# Design review: a minibinder against a BrnT family toxin

The target is a bacterial toxin of the BrnT family.

Target sequence: MEFFKEPLEFEWDAGNREKNFLKHRVSTTECEEVFFDPHKRMIREVLFPAGGRRERRHVLIGRTSEKRVLYVVFTMRTGRIRVISARDLSRRERGLSA

Starting binder sequence: DLAEIRRRLEIAEVVVGGAIHLYQGVVDELEDDIKNGNDSEQVKRDLEEYRRKLAEAKRTARIIEELLEIVKRLQ

A model of the two together, with the target as the first chain:
Amino acid sequence: MEFFKEPLEFEWDAGNREKNFLKHRVSTTECEEVFFDPHKRMIREVLFPAGGRRERRHVLIGRTSEKRVLYVVFTMRTGRIRVISARDLSRRERGLSA
Amino acid sequence: DLAEIRRRLEIAEVVVGGAIHLYQGVVDELEDDIKNGNDSEQVKRDLEEYRRKLAEAKRTARIIEELLEIVKRLQ
Repeated sequence: MEFFKEPLEFEWDAGNREKNFLKHRVSTTECEEVFFDPHKRMIREVLFPAGGRRERRHVLIGRTSEKRVLYVVFTMRTGRIRVISARDLSRRERGLSA
Repeated sequence: DLAEIRRRLEIAEVVVGGAIHLYQGVVDELEDDIKNGNDSEQVKRDLEEYRRKLAEAKRTARIIEELLEIVKRLQ
């Protein structure tokens, strides 16, 4: 909650709008739904280069409204959420909790 | 213990798969920066670095996959 300022605003452009659907069949709507999952978990923060600077990337695991479990990588830019990549959490990843 | 070796390789496969996903995202965003004219020497240097990291991670994933096949055949 404290990490995100409501209302949640998302940044979608030509660079990120279609690739998750083309690669992983994850729509922009499904990506956004994960951020509203009350049980979502932020599991990692890593500093990566972006545009000649360093930018924090966050890894979020959560569910869509249809109970699809996603692994979402995002960053915050000017108060907006930019999804970098999103994919299904694999069966092996789910099984490793045991 | 072949079962324990398999379990550790499966964990490694997950870890490397996560790294590939993260590095691919970095490469994609840097390539987009260049496409849009944001192409400083630092951006180009970072792109080269992360292309190399991505290639190495993919090679590691292939090795893990081969090792898993061997272990499965021995079981």

The structures and binding effects described here are a model's predictions, and none has been measured.

## 1. L22->A

The complex with the L22->A mutant is likely looser than with the parent, here the starting design. L22, in the binder's first helix, rests against the target's F48 and V73, whereas alanine only grazes target V46, V59 and V73. The binder shifts, gaining some contacts but losing those of its V14, Y23 and V26 with target R92, F48 and P49, respectively. A methyl group is probably too small to fill this hydrophobic site, and L22 stays.

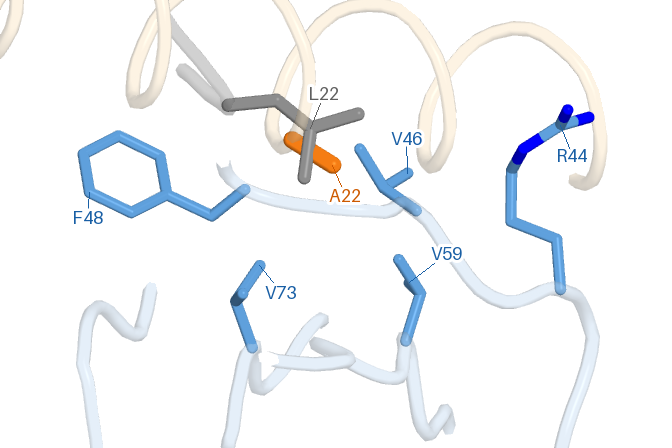
Binder swap L22->A near target V46, F48, V59 and V73, with the old side chain in gray, the new one in orange and target residues in blue. These views use one predicted model apiece and draw its polar contacts as dashes; some don't hold up in repeat predictions, and the text doesn't count them.

## 2. D28->H

With D28->H, the binder is expected to bind far less tightly. D28, on the first helix, forms salt bridges with the target's K19 and K23. Histidine is bulkier and mostly neutral, so it is a poor partner for lysines. The mutant cannot be placed reliably on the target, which leaves the lost charge pairing as a plausible but unconfirmed cause. The parent keeps D28.

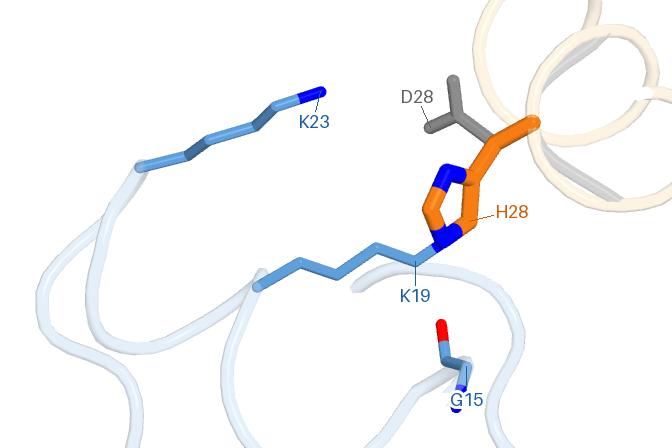
Binder swap D28->H, overlaid on the parent's pose, near target K19 and K23.

## 3. E48->A

Carrying E48->A, the binder is predicted to bind better than the parent. Position 48 lies in the binder's second helix, and neither side chain makes a lasting contact with the target. Elsewhere, binder L30 now meets target A50, while binder D32 comes near the like-charged target D13. These contacts do not clearly explain the gain, though alanine's preference for helices may help indirectly. This mutant becomes the parent.

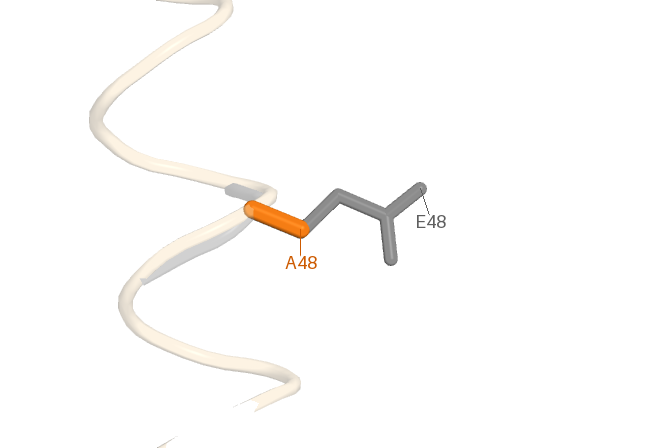
Binder swap E48->A, with no target residue near enough to be drawn.

## 4. L22->I + N38->H

For L22->I + N38->H, predicted affinity is sharply down. In the parent, L22 lies against target F48 and V73, and the binder's loop residue N38 just brushes target G51. No dependable binding arrangement emerges for the mutant. Isoleucine branches closer to the backbone than leucine and may fit the site badly, which together with the alanine result would suggest that leucine's shape matters. The histidine could also be responsible, however, and neither swap is kept.

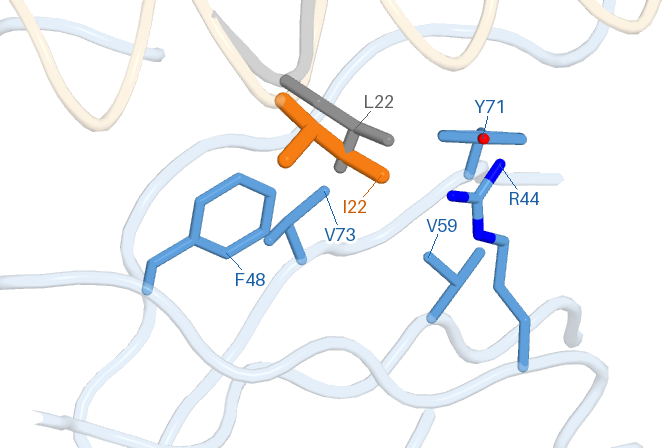
Binder swap L22->I among target R44, F48, V59, Y71 and V73.

## 5. E10->D

Swapped into the parent, E10->D is predicted to impair binding severely. E10, early in the first helix, lies along target R92 and forms a salt bridge with it. Aspartate keeps the charge but is one carbon shorter and less favorable in a helix. Either difference could matter, and the mutant's placement is too uncertain to tell them apart. E10 is retained.

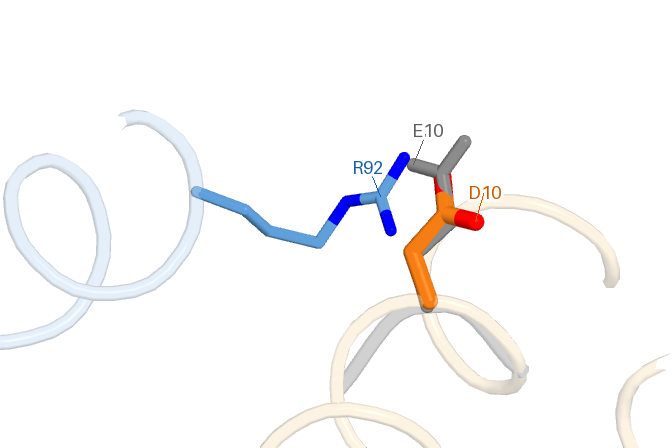
Binder swap E10->D, overlaid on the parent's pose, beside target R92.

## 6. V26->I + L30->I

Versus the parent, the V26->I + L30->I mutant is probably a much weaker binder. These residues sit one turn apart on the first helix, where V26 touches target F48 and P49, and L30 touches target P49 and A50. Both swaps preserve hydrophobicity, yet the model finds no convincing complex. The fit here may be sensitive to an added methyl group or a moved branch, but the loss cannot be assigned to either swap. Both are dropped.

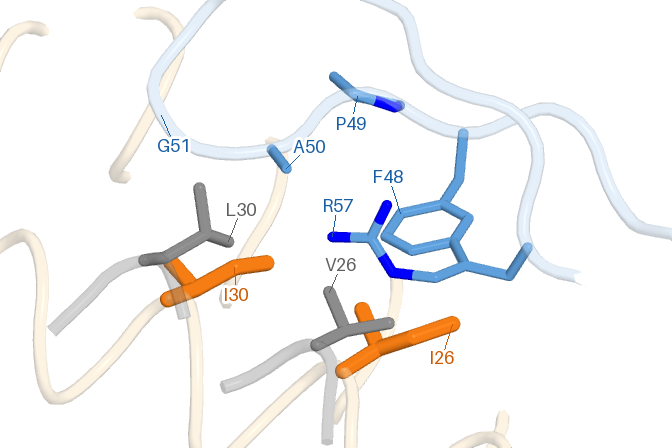
Binder swaps V26->I + L30->I near target F48, P49, A50 and G51.

## 7. Q42->A

The complex with the Q42->A mutant is likely far looser than with the parent. Q42, on the second helix, leans against target G52. Alanine has less reach and would presumably give up that contact, although the mutant's position on the target is unresolved. So modest a contact does not readily explain so large a drop. Q42 stays.

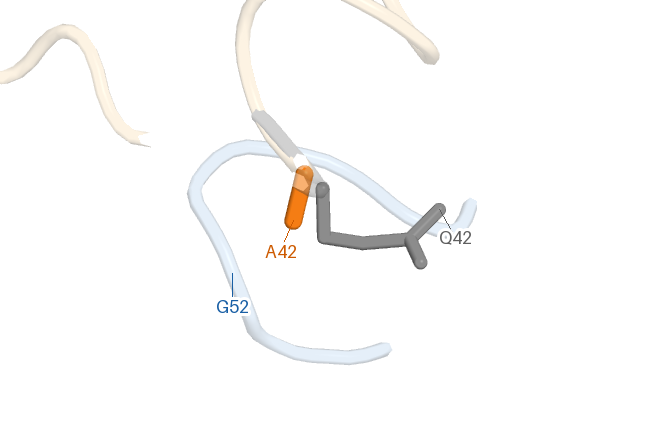
Binder swap Q42->A beside target G52.

## 8. L30->F

With L30->F, the binder is expected to bind much less tightly. Binder L30 sits against target P49 and A50, and with phenylalanine there the model yields no trustworthy arrangement. A large, rigid ring may be hard to accommodate so close to the target's backbone. This single swap suggests that position 30 needs a particular shape as well as hydrophobicity, consistent with the earlier double mutant. The parent keeps leucine.

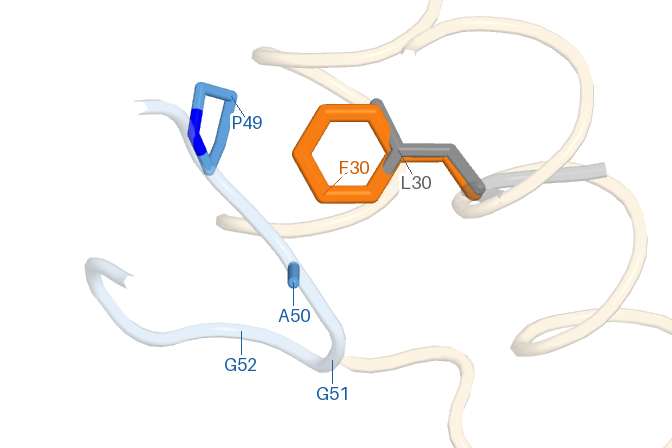
Binder swap L30->F, overlaid on the parent's pose, near target P49, A50, G51 and G52.

## 9. Y23->N

Carrying Y23->N, the binder is predicted to be greatly impaired relative to the parent. The ring of Y23, in the first helix, lies against target F48, which asparagine scarcely reaches. Trading a broad aromatic surface for a short polar amide probably leaves this hydrophobic part of the target poorly covered. Y23 is retained.

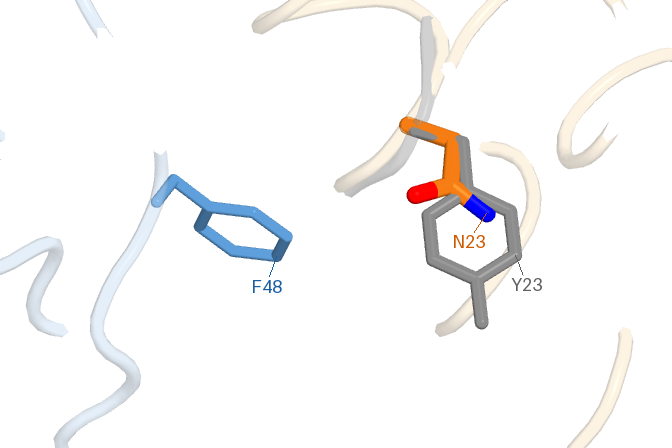
Binder swap Y23->N beside target F48.

## 10. V14->N

The affinity forecast for V14->N is steeply down. V14, on the first helix, nestles against target R92, E93 and L96. Although two of these are charged, the carbon portions of their side chains can join the leucine in offering a nonpolar surface. Asparagine probably suits that surface poorly, and the mutant has no well-defined place on the target. The swap is discarded.

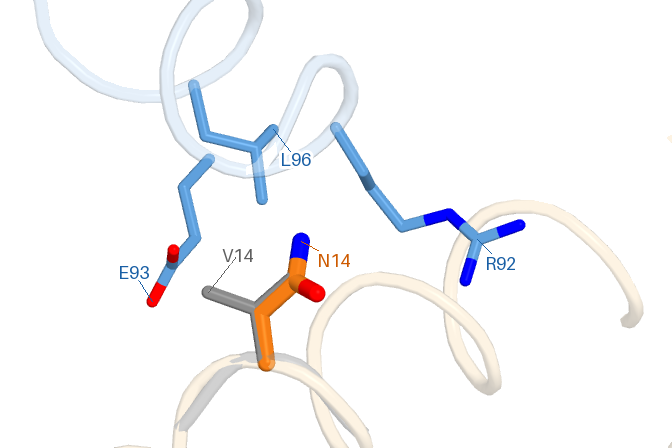
Binder swap V14->N, overlaid on the parent's pose, near target R92, E93 and L96.

## 11. V14->D

Introduced into the parent, V14->D is predicted to weaken binding greatly. Aspartate could in principle pair with target R92, but it would also sit near target E93 and give up valine's nonpolar contact with target L96. Again no reliable complex is found. Since the neutral amide and the acid both fare badly, the simplest inference is that this position needs a hydrophobic side chain. V14 stays.

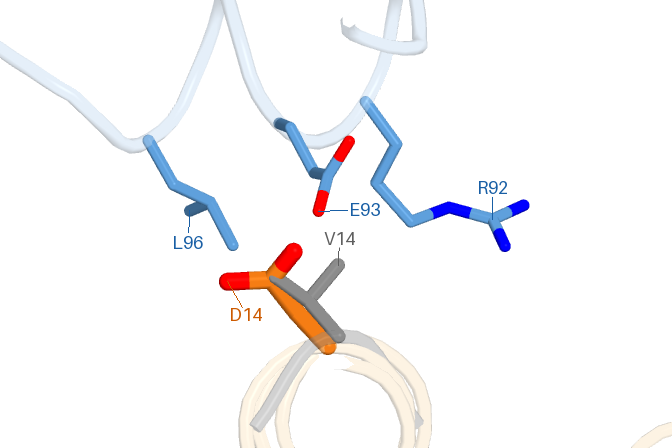
Binder swap V14->D, overlaid on the parent's pose, near target R92, E93 and L96.

## 12. H21->F + E29->D

Versus the parent, the H21->F + E29->D mutant is probably the stronger binder. Both positions are on the first helix. H21 contacts target Y71, S85 and R87 and hydrogen-bonds to S85. Phenylalanine gives up that bond but keeps those neighbors and adds target V73 and A86, a largely nonpolar strand surface that should suit its ring. At position 29, glutamate's salt bridges to target R77 and R82 and its contact with I84 are replaced by an aspartate that pairs with target R57 and touches F48.

The binder also shifts. Its V14 leaves target R92, meets Y71 and L89, and makes a backbone hydrogen bond to Y71. Binder E10 loses its salt bridge to target R92, so that pairing appears dispensable in the new arrangement. Neither swap can be credited alone, and both pass into the new parent.

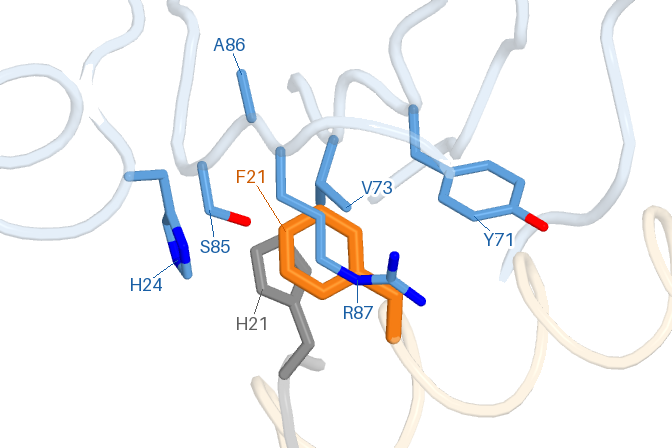
Binder swap H21->F among target Y71, V73, S85, A86 and R87.

## 13. Y50->F

The complex with the Y50->F mutant is likely tighter than with the parent. On the binder's second helix, both rings rest against target V46 and P49, so the contacts alone do not explain the improvement. The tyrosine hydroxyl has no hydrogen-bond partner on the target, and removing it may lower the cost of burying the ring against nonpolar residues. F50 is carried forward.

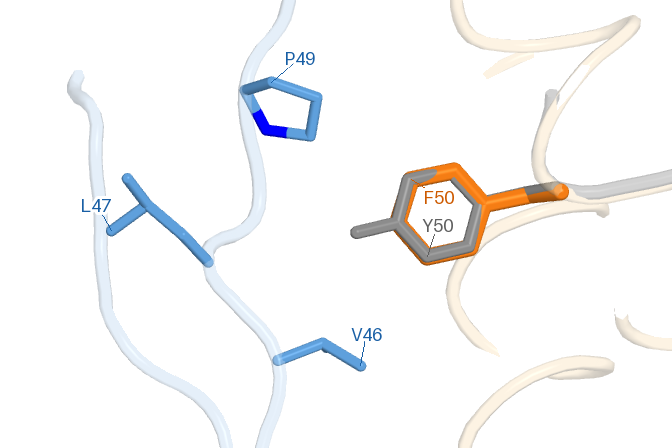
Binder swap Y50->F near target V46, L47 and P49.

## 14. E13->L

With E13->L, the binder is expected to bind more tightly. In the current parent, E13 on the first helix touches target R92 but no longer forms the salt bridge it had in the starting design. Leucine keeps the contact and extends it to target E93. It probably lies well along the carbon portions of both side chains, while removing a negative charge from the vicinity of E93. The mutant becomes the parent.

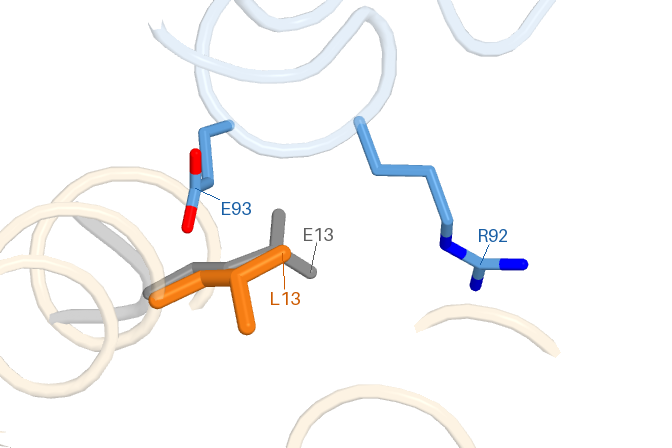
Binder swap E13->L beside target R92 and E93.

## 15. G18->D

Carrying G18->D, the binder is predicted to bind less well than the parent. G18, in the middle of the first helix, makes a backbone hydrogen bond to target Y71. Aspartate contacts Y71 through packing instead and gains a salt bridge to target R87, but it also approaches the like-charged target E93.

The binder moves and picks up some contacts, including F21 with target H24 and L22 with target F48. In exchange, binder V14 loses its hydrogen bond to target Y71 and its contact with L89, and binder L13 parts from target E93. Glycine probably permits a close approach that is worth more than the new salt bridge, and it is kept.

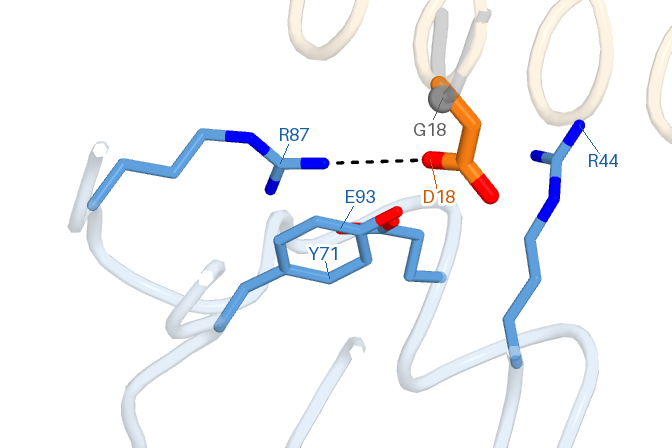
Binder swap G18->D, with the parent overlaid on the new pose, near target R44, Y71, R87 and E93.

## 16. F21->R

For F21->R, predicted affinity falls sharply. Binder F21 covers target Y71, V73, S85, A86 and R87. Arginine would bring a flexible, positively charged chain onto this largely nonpolar patch, next to the target's own R87. The mutant cannot be positioned with any certainty, but since histidine and phenylalanine are both accommodated, the site appears to prefer an uncharged ring. F21 stays.

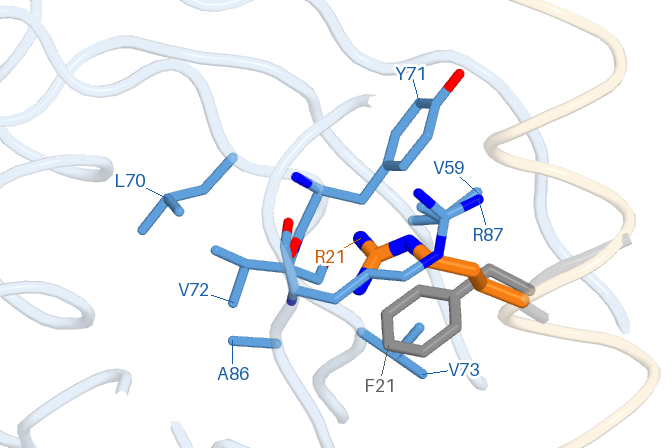
Binder swap F21->R, overlaid on the parent's pose, near target V59, Y71, V73, A86 and R87.

## The resulting design

The best design is the parent established by mutant 14, carrying E13->L + H21->F + E29->D + E48->A + Y50->F. It is predicted to bind far better than the starting design, and its interface is modelled with confidence.

Final binder sequence: DLAEIRRRLEIALVVVGGAIFLYQGVVDDLEDDIKNGNDSEQVKRDLAEFRRKLAEAKRTARIIEELLEIVKRLQ

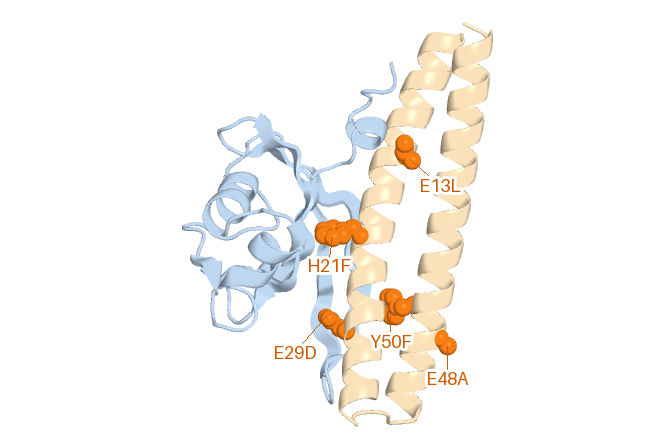
The final complex, with the target in pale blue, the binder in pale orange and side chains that differ from the start as orange spheres.

## What this target wants from a binder

The predictions favor a mostly hydrophobic helix face laid across the target's strands. At its center, binder position 21 suits an uncharged aromatic ring over target Y71, V73 and A86, and position 22 suits leucine, which ends up against target V46, V59, V73 and their neighbors. Position 23 favors a large ring, with tyrosine finally contacting target V46 and hydrogen-bonding to R44. Glycine at 18 appears to leave room for the backbone hydrogen bonds from binder residues 14 and 18 to target Y71.

At one end of this face, nonpolar side chains are favored at binder positions 13 and 14, against target L89, R92 and E93. At the other, binder V26 and L30 cover target F48, while F50 on the second helix covers target V46. Salt bridges flank the core, from binder D29 to target R57 and from binder E65 to target R92, though neither was tested in isolation.

The predictions argue against shrinking binder residue 22 or 23, making 14 polar, putting aspartate at 18 or arginine at 21, and enlarging 30 to a ring. E10->D, D28->H and Q42->A also carry large predicted penalties in earlier parents, although those residues make no steady target contact in the final model. Near this target's arginines, an opposite charge is no guarantee of better predicted binding, and a well-fitted nonpolar side chain can be the better choice.